Student: The target is an NAD(P)-binding domain-containing protein from Actinomycetes: MTETVKPERRVAVLGAGGRAGRAVSREFAARGHRVTGVVRDLRRHDSLKELGVEVAEADATRGGDLADVLRDTDAVVVAVTPFSAPPPSFDGFDEAFYEHVVAGVVGAARRTPPTRLITIGLFATLTMSDGRTVMDDPDIFPAALRPFARAHARELPALRRHATELDWLVITPPAGLRPDGDAAATGYVLVEPPLDNRLLGGEIGYGQLARAVVDQVEIPTWHQAQVALLPAPAAGS

The starting design is a 74-residue minibinder: MSLELIYSAFELFAFPDEESKEEMKKVLRENIRRAPVKEGEEPLSEEEIEELADEVYENLKKIYISVFDIYEDD

Computed backbone of the complex, before any changes:
Amino acid sequence: MTETVKPERRVAVLGAGGRAGRAVSREFAARGHRVTGVVRDLRRHDSLKELGVEVAEADATRGGDLADVLRDTDAVVVAVTPFSAPPPSFDGFDEAFYEHVVAGVVGAARRTPPTRLITIGLFATLTMSDGRTVMDDPDIFPAALRPFARAHARELPALRRHATELDWLVITPPAGLRPDGDAAATGYVLVEPPLDNRLLGGEIGYGQLARAVVDQVEIPTWHQAQVALLPAPAAGS
Amino acid sequence: MSLELIYSAFELFAFPDEESKEEMKKVLRENIRRAPVKEGEEPLSEEEIEELADEVYENLKKIYISVFDIYEDD
């Protein structure tokens, strides 16, 4: 390993127990980075330790819980959801959830040098070329799920308002996330909205998502923006 | 083409997993049968309804995974 050109990063993955968080943690670890997976219940996540990932228990919406975890991290990935299972309704749902997560990270993150902050967004928040937002088109996104989409939509303004001293990026996968055990497709592009709505139908594996996240930590090329994560370009679109 | 009515009758209480799959597809086929037919268009055949229900089910499964990202790989 004496010929490695990429410096080792210390990375915290919030929500490391979910599918996206596990994939991201695996990729960071596989590339030789030091990973702390942040989960809400330590008892469920022994498999993260087997990947060489340290595991810490914290509630990402409570900034006081994050201070110790984030003290010496170079990058933070936000892959949290407020749900352990789909709720029967959104009665009482706190649409400020992602605002709380942003506040917690901002309160705990190192500013010198600025923490690289990557959040995994929701496709329902993407703006289409016709000017509509995906969540507002009931032919694309079920209206019953709109409260969760609104929670995600509040994240970007919170980042713009409160994370000005951090190097943040929102990476937004399409609805077509799929598990893949072997990453047969490895190519991707990052595209700033607004998008042609035909591009919303693309499929991305969790491996491609993880690669995009880790690439943007190792060699940042997007800053303080939301980008869509899409499969490698289709000819002639 | 208008999926709004199909989605609007859909209850959020069930995750599209193997246990619920056939019941969800049954509900989707019924919602497709009930959807208004646009002027000048013919009603879908039963075969077309089945194909559309299968497609919509897979799209809903993708949406639920994307929205909730809390399930283990199967």
């Amino acid at each position: 390993m004496t010929e490695t050109v990429k410096p080792e990063r210390r990375v915290a993955v919030l929500g490391a127990g979910g599918r996206a968080g596990r994939a991201v943690s695996r990729e960071f670890a596989a590339r030789g980075h030091r990973v702390t997976g942040v989960v809400r219940d330590l008892r469920r996540h022994d498999s993260l330790k087997e990947l060489g990932v340290e595991v810490a228990e914290a509630d990402a919406t409570r900034g006081g819980d994050l201070a110790d975890v984030l003290r010496d991290t170079d990058a933070v990935v936000v892959a949290v959801t407020p749900f352990s299972a789909p709720p029967p309704s959104f009665d009482g749902f706190d649409e400020a959830f992602y605002e709380h997560v942003v506040a917690g990270v901002v309160g705990a993150a190192r500013r010198t040098p600025p923490t690289r902050l990557i959040t995994i967004g929701l496709f329902a928040t993407l703006t289409m070329s016709d000017g509509r937002t995906v969540m507002d088109d009931p032919d694309i996104f079920p209206a019953a799920l709109r409260p969760f989409a609104r929670a995600h939509a509040r994240e970007l303004p919170a980042l713009r308002r409160h994370a000005t001293e951090l190097d943040w990026l929102v990476i937004t996968p399409p609805a077509g996330l799929r598990p893949d055990g072997d990453a047969a497709a490895t190519g991707y592009v990052l595209v700033e909205p607004p998008l042609d709505n035909r591009l919303l139908g693309g499929e991305i594996g969790y491996g491609q998502l993880a690669r995009a996240v880790v690439d943007q930590v190792e060699i940042p090329t997007w800053h303080q923006a939301q980008v869509a994560l899409l499969p490698a370009p289709a000819a002639g679109s | 083409m208008s999926l709004e009515l199909i989605y609007s009758a859909f209850e959020l209480f069930a995750f599209p997993d193997e246990e619920s799959k056939e019941e969800m597809k049954k509900v989707l086929r019924e919602n497709i049968r009930r959807a208004p037919v646009k002027e000048g268009e013919e009603p879908l055949s039963e075969e077309e309804i089945e194909e559309l229900a299968d497609e919509v089910y897979e799209n809903l499964k993708k949406i639920y995974i994307s929205v909730f990202d809390i399930y283990e790989d199967d």

How does it sit?

Tutor: Every structure and outcome here is a computed prediction, untested by experiment. The binder's third helix makes most of the contacts, with Ile63, Val67 and Phe68 against target phenylalanines and prolines, and Lys62 pairing with target Glu203. Its first helix rests on the target loop around Asp139.

Student: Binder Leu3 touches target Asp139, and Val67 lies against target Phe141 and Phe148. Does binding rise after Leu3Phe with Val67Ala?

Tutor: No, it is predicted to fall, so the start remains our baseline, the best design so far. The variant has no reliable placement. Alanine may underfill the space between the target's rings, but either swap could be responsible.

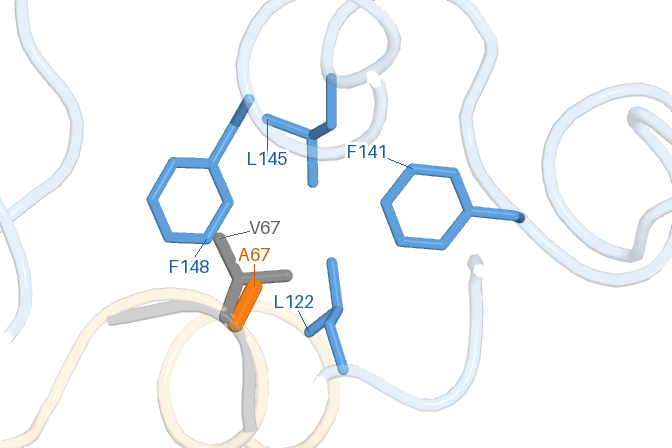
Val67Ala, with the old side chain gray, the new one orange, and target Leu122, Phe141, Leu145 and Phe148 blue. These views use one predicted model apiece and draw its polar contacts as dashes; the text goes by what most predictions agree on, which may be fewer bonds.

Student: Binder Asn59 has no lasting contact, and Glu72 grazes target Arg19. Does Asn59Lys with Glu72Phe leave affinity unchanged?

Tutor: No, predicted affinity increases, and this becomes the baseline. The binder shifts, laying Phe72 along the target loop from Phe83 to Pro86. Its backbone hydrogen-bonds to target Arg19, and that of binder Ile70 to target Arg19 and Ala20. Lys59 finds no partner, so the ring's packing seems the likelier cause, though neither swap is isolated.

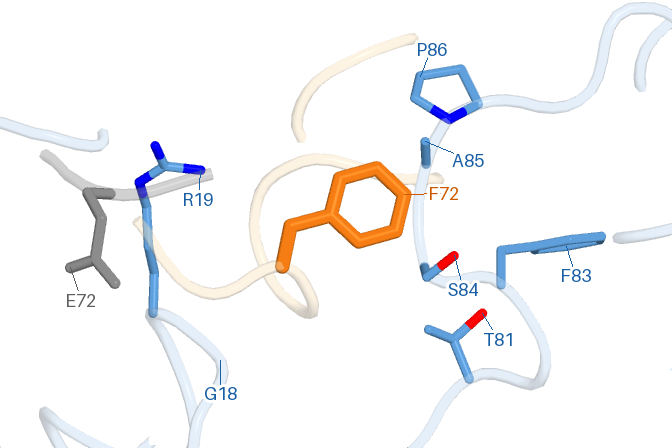
Glu72Phe near target Arg19 and Phe83 to Pro86, with the old binder overlaid on the new pose.

Student: Where does Val67Arg with Phe72Gly land relative to the baseline, replacing the valine against target Phe141 and Phe148 and that ring along the loop?

Tutor: Far below it in predicted binding, with no dependable pose. Arginine probably brings charge into a greasy patch, while glycine leaves no side chain to cover the loop.

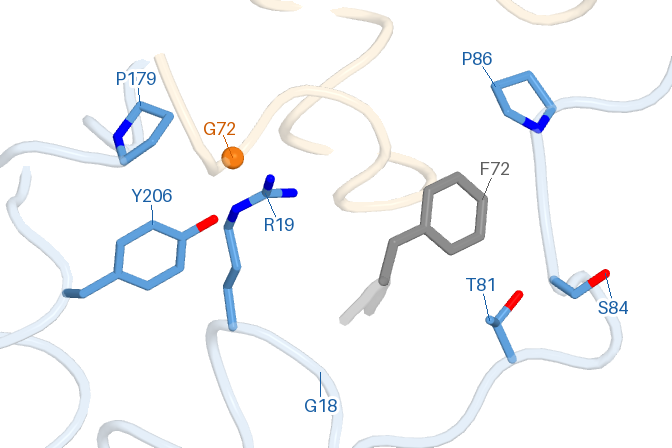
Phe72Gly overlaid on the earlier pose, near target Arg19, Thr81, Ser84 and Pro86.

Student: In the third helix, binder Ser66 touches target Phe123, while Tyr71 meets target Ala79 to Thr81 and Phe148 and hydrogen-bonds to target His152. Is the Ser66Leu, Tyr71Pro variant worse at binding?

Tutor: Yes, it is predicted to be far worse, and cannot be placed reliably. Proline lacks tyrosine's aromatic ring and hydroxyl and may distort the helix end. Leucine could also crowd its site.

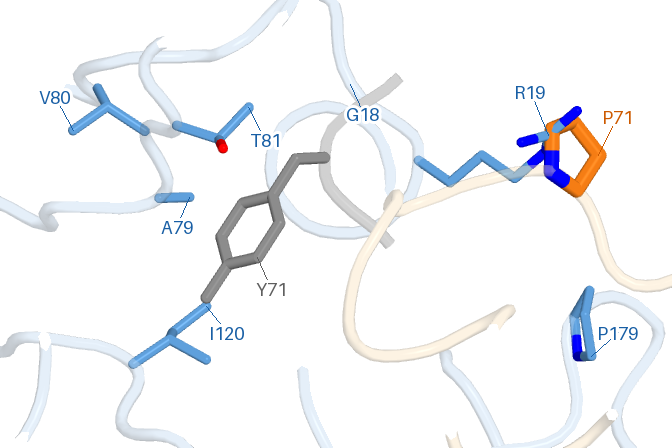
Tyr71Pro overlaid on the earlier pose, near target Ala79, Val80 and Thr81.

Student: In the binder's tail, Asp73 forms a salt bridge with target Arg44 and touches target His45, and Asp74 pairs with target Arg19. What do you predict for complex formation after Asp73Leu with Asp74Tyr?

Tutor: It is predicted to be strongly disfavoured, and no clear pose emerges. Removing both acids plausibly spoils the tail's match to this positively charged surface.

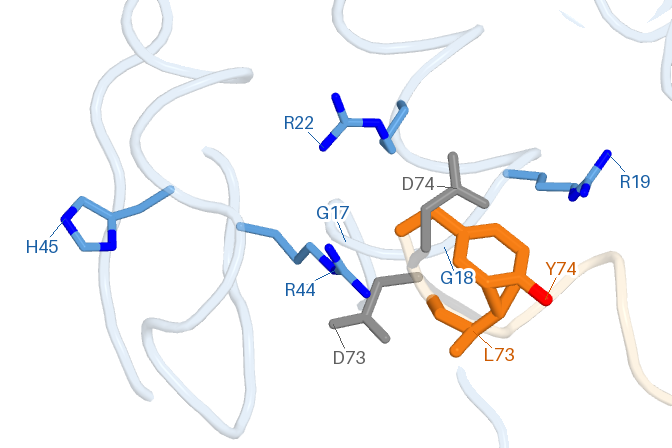
Asp73Leu and Asp74Tyr near target Arg19, Arg22, Arg44 and His45.

Student: Can you tell me whether Asp73Trp alone, replacing the partner of target Arg44, damages the interface?

Tutor: No, predicted binding holds about level, and the baseline stays. Tryptophan lies against target Gly17, Arg44 and His45, while binder Ser2 and Glu4 gain hydrogen bonds to target Asp139. That salt bridge therefore looks dispensable.

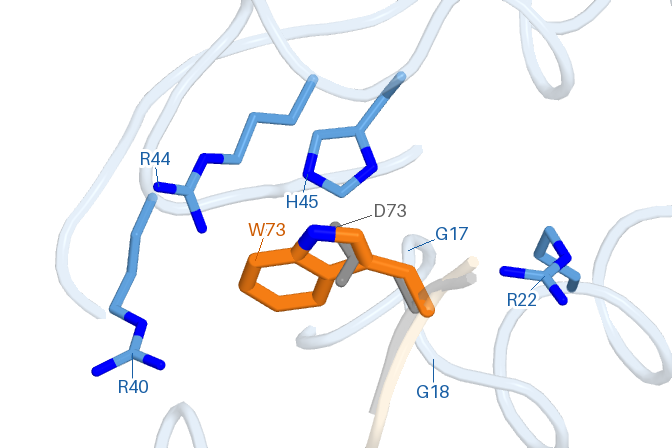
Asp73Trp near target Gly17, Arg44 and His45.

Student: Does binding rise when Asp73Ser replaces that same aspartate?

Tutor: Yes, it is predicted to rise, giving a new baseline. Serine only brushes target Gly17 to Arg19 and Arg22. Binder Phe72 gains another backbone hydrogen bond to target Arg19, binder Asp69 stops packing there, and the Ser2 and Glu4 bonds appear again. A small polar residue may let the neighbouring backbone settle better.

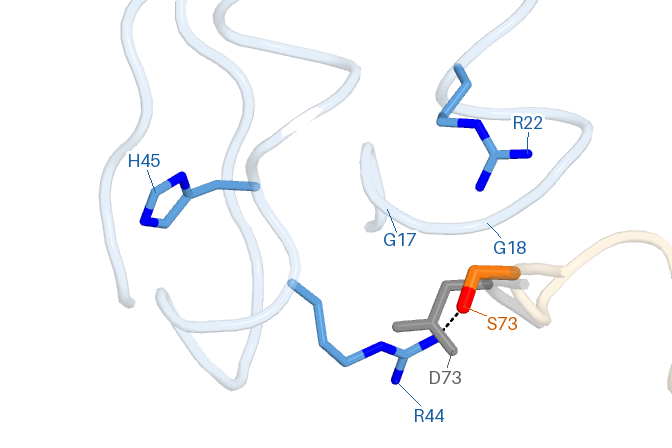
Asp73Ser near target Gly17, Gly18, Arg22 and Arg44.

Student: Binder Phe68 touches target Phe83, Pro86 and Pro87, on the loop that Phe72 also covers. Does Phe68Met with Phe72Asp leave affinity intact?

Tutor: No, predicted affinity drops sharply, with no trustworthy pose. Both rings leave a largely nonpolar surface, which flexible methionine and charged aspartate probably cover poorly.

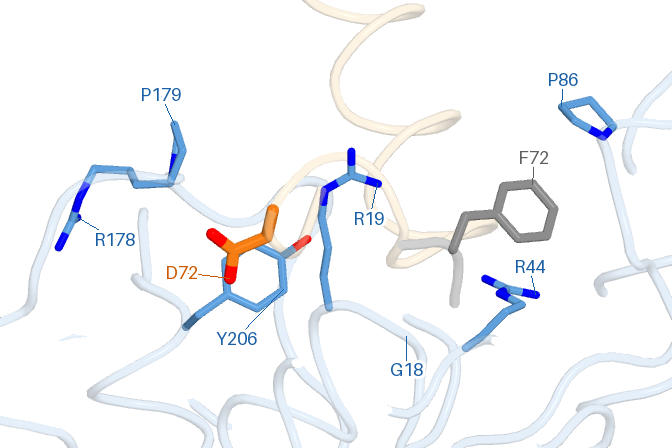
Phe72Asp overlaid on the earlier pose, near target Arg19, Arg44 and Pro86.

Student: Binder Ala9 and Asn31, in the first and second helices, have no steady hold on the target. Where does Ala9Gly with Asn31Gln land?

Tutor: Above the baseline in the predictions, so both swaps carry forward. Neither new residue engages the target, and the contacts don't explain the gain.

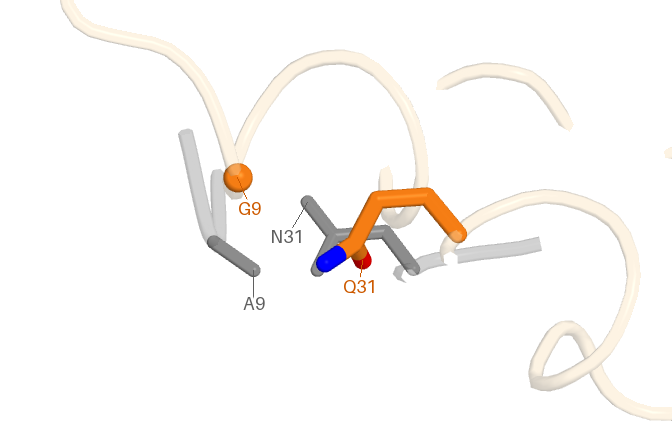
Ala9Gly and Asn31Gln, with no target residue near enough to draw.

Student: Binder Glu11, in the loop after the first helix, also lacks a target partner. Is Glu11Asp worse at binding?

Tutor: No, it is predicted to be better and becomes the baseline. Aspartate makes no lasting contact either. The shorter side chain might influence the loop's shape, but that is conjecture.

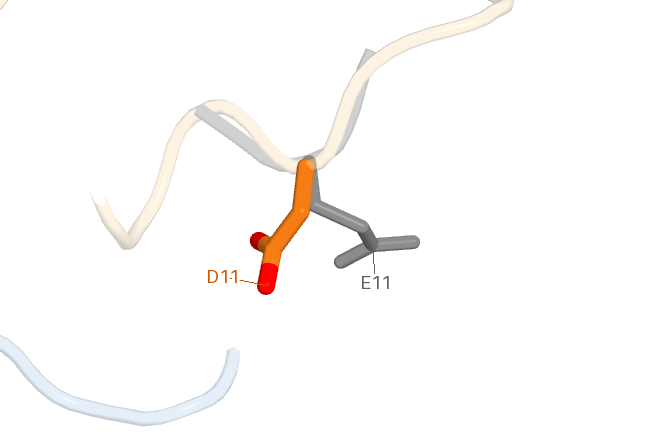
Glu11Asp, with no target residue near enough to draw.

Student: Binder Lys62 lies on target Ala175 and Gly176 and pairs with target Glu203, while Tyr71 still reaches target His152. What do you predict for Lys62Glu with Tyr71Glu?

Tutor: Complex formation is predicted to be strongly disfavoured. Glu62 keeps the packing but faces the like charge of target Glu203. Glu71 abandons the tyrosine's site and rests on target Arg19. Repulsion and lost aromatic packing could both contribute.

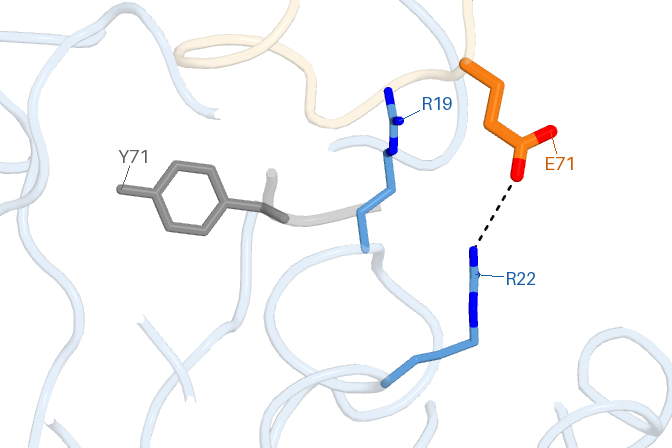
Tyr71Glu near target Arg19 and Arg22, with the old binder overlaid on the new pose.

Student: Binder Leu3 touches target Asp139, and Ser66 meets target Phe123 and hydrogen-bonds to the backbone of target Gly176. Does Leu3Phe with Ser66Gly damage the interface?

Tutor: Yes, binding is expected to suffer. Phe3 keeps leucine's contacts, whereas Gly66 trades serine's for a backbone hydrogen bond to target Ala175. Glycine also tends to loosen helices, making it the likelier culprit, though the pair leaves that open.

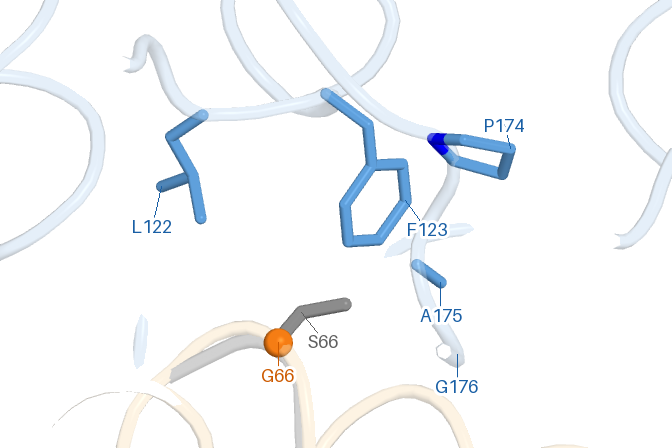
Ser66Gly near target Phe123, Ala175 and Gly176.

Student: Binder Tyr64 skims target Pro86. Ile70 nestles against target Ala20 and Leu177, with backbone bonds to target Arg19 and Ala20. Does binding rise after Tyr64Ser with Ile70Ser?

Tutor: No, predicted binding falls steeply. Ser64 has no steady partner, Ser70 merely grazes target Gly18, and binder Tyr71 loses target Phe148 and His152. Isoleucine's bulk may hold this stretch in place, although losing Tyr64 could matter too.

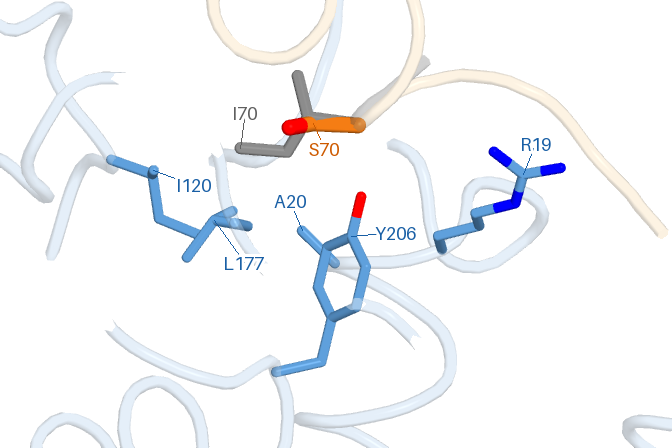
Ile70Ser near target Arg19, Ala20 and Leu177.

Student: Binder Tyr7 rests on target Asp139 and Pro142, hydrogen-bonding to the former's backbone, and Lys62 pairs with target Glu203. Does Tyr7Phe with Lys62Arg leave affinity intact?

Tutor: Yes, predicted affinity is about the same, and the baseline stays. Phe7 keeps the packing without the hydrogen bond. Arg62 exchanges the salt bridge for hydrogen bonds to the backbone of target Ala175, Gly201 and Gly202, which may compensate.

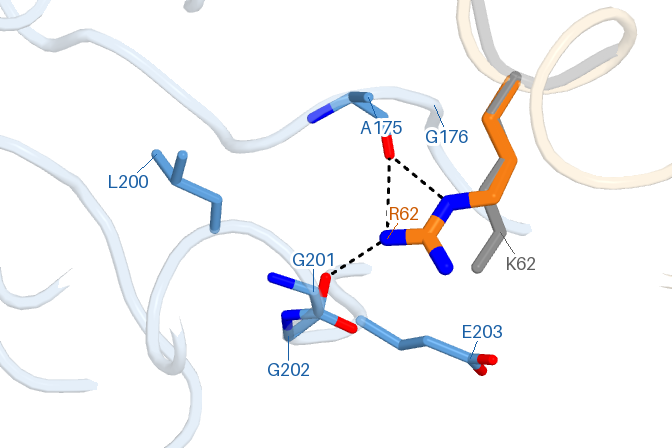
Lys62Arg near target Ala175, Gly201, Gly202 and Glu203.

Student: Binder Phe13, in a loop, lies against target Pro87 to Phe90 and Leu145. Where does Phe13Val land?

Tutor: Below the baseline in predicted binding. Valine reaches only target Pro88, and binder Tyr7 loses target Asp139. This lone swap suggests that being hydrophobic is not enough here without the ring's reach.

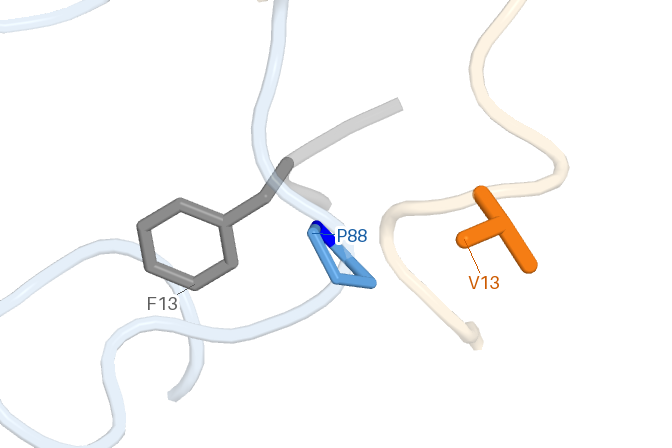
Phe13Val near target Pro88, with the old binder overlaid on the new pose.

Student: Is Phe13Asp with Val67Ala worse at binding, replacing that same ring and the valine against target Phe141 and Phe148?

Tutor: Yes, it is predicted to be far worse. Asp13 touches only target Pro88, and Ala67 keeps target Phe148 but loses Phe141. Thinning two hydrophobic contacts, with a charge added at one, probably explains the large drop.

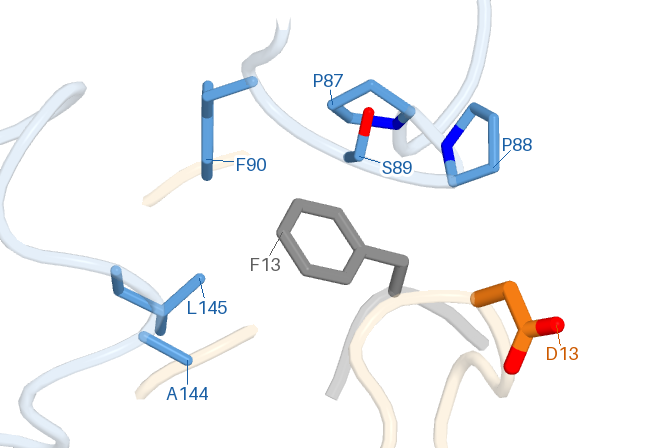
Phe13Asp near target Pro87 to Phe90 and Leu145.

Student: Which design is best overall?

Tutor: The one carrying Ala9Gly, Glu11Asp, Asn31Gln, Asn59Lys, Glu72Phe and Asp73Ser. It has a confidently modelled interface and is predicted to bind far better than the start: MSLELIYSGFDLFAFPDEESKEEMKKVLREQIRRAPVKEGEEPLSEEEIEELADEVYEKLKKIYISVFDIYFSD

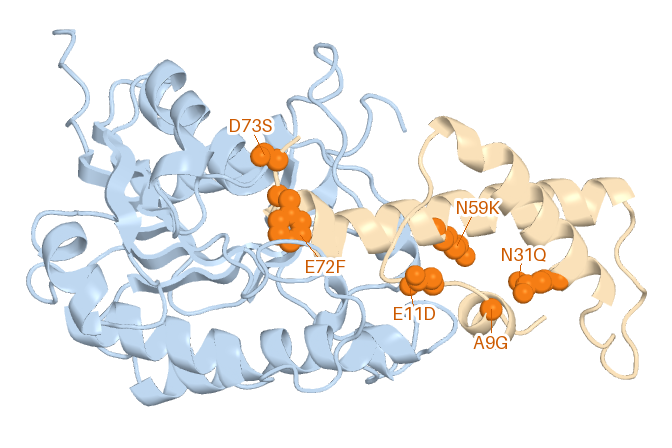
The final complex, with the target pale blue, the binder pale orange and side chains that differ from the start as orange spheres.

Student: So what does this target want from a binder?

Tutor: The predictions favour an interface carried by the binder's third helix and tail, supported by the loop holding Phe13. They favour aromatic rings at binder positions 13, 68 and 72 along the target's Phe83 to Phe90 loop, tyrosine at 71 reaching target His152, and branched hydrophobic side chains at 67 and 70. Among polar binder residues, they favour a positive charge at 62, serine at 66 and 73, and an acid at 74 facing target Arg19. Changes away from the interface, such as Glu11Asp, can also help.

They disfavour shrinking or charging the hydrophobic anchors, putting an acid beside target Glu203, placing glycine or proline in the contacting part of the third helix, and removing both tail acids together. Most of this rests on paired swaps, so among interface positions the evidence is most direct for binder Phe13 and Ser73.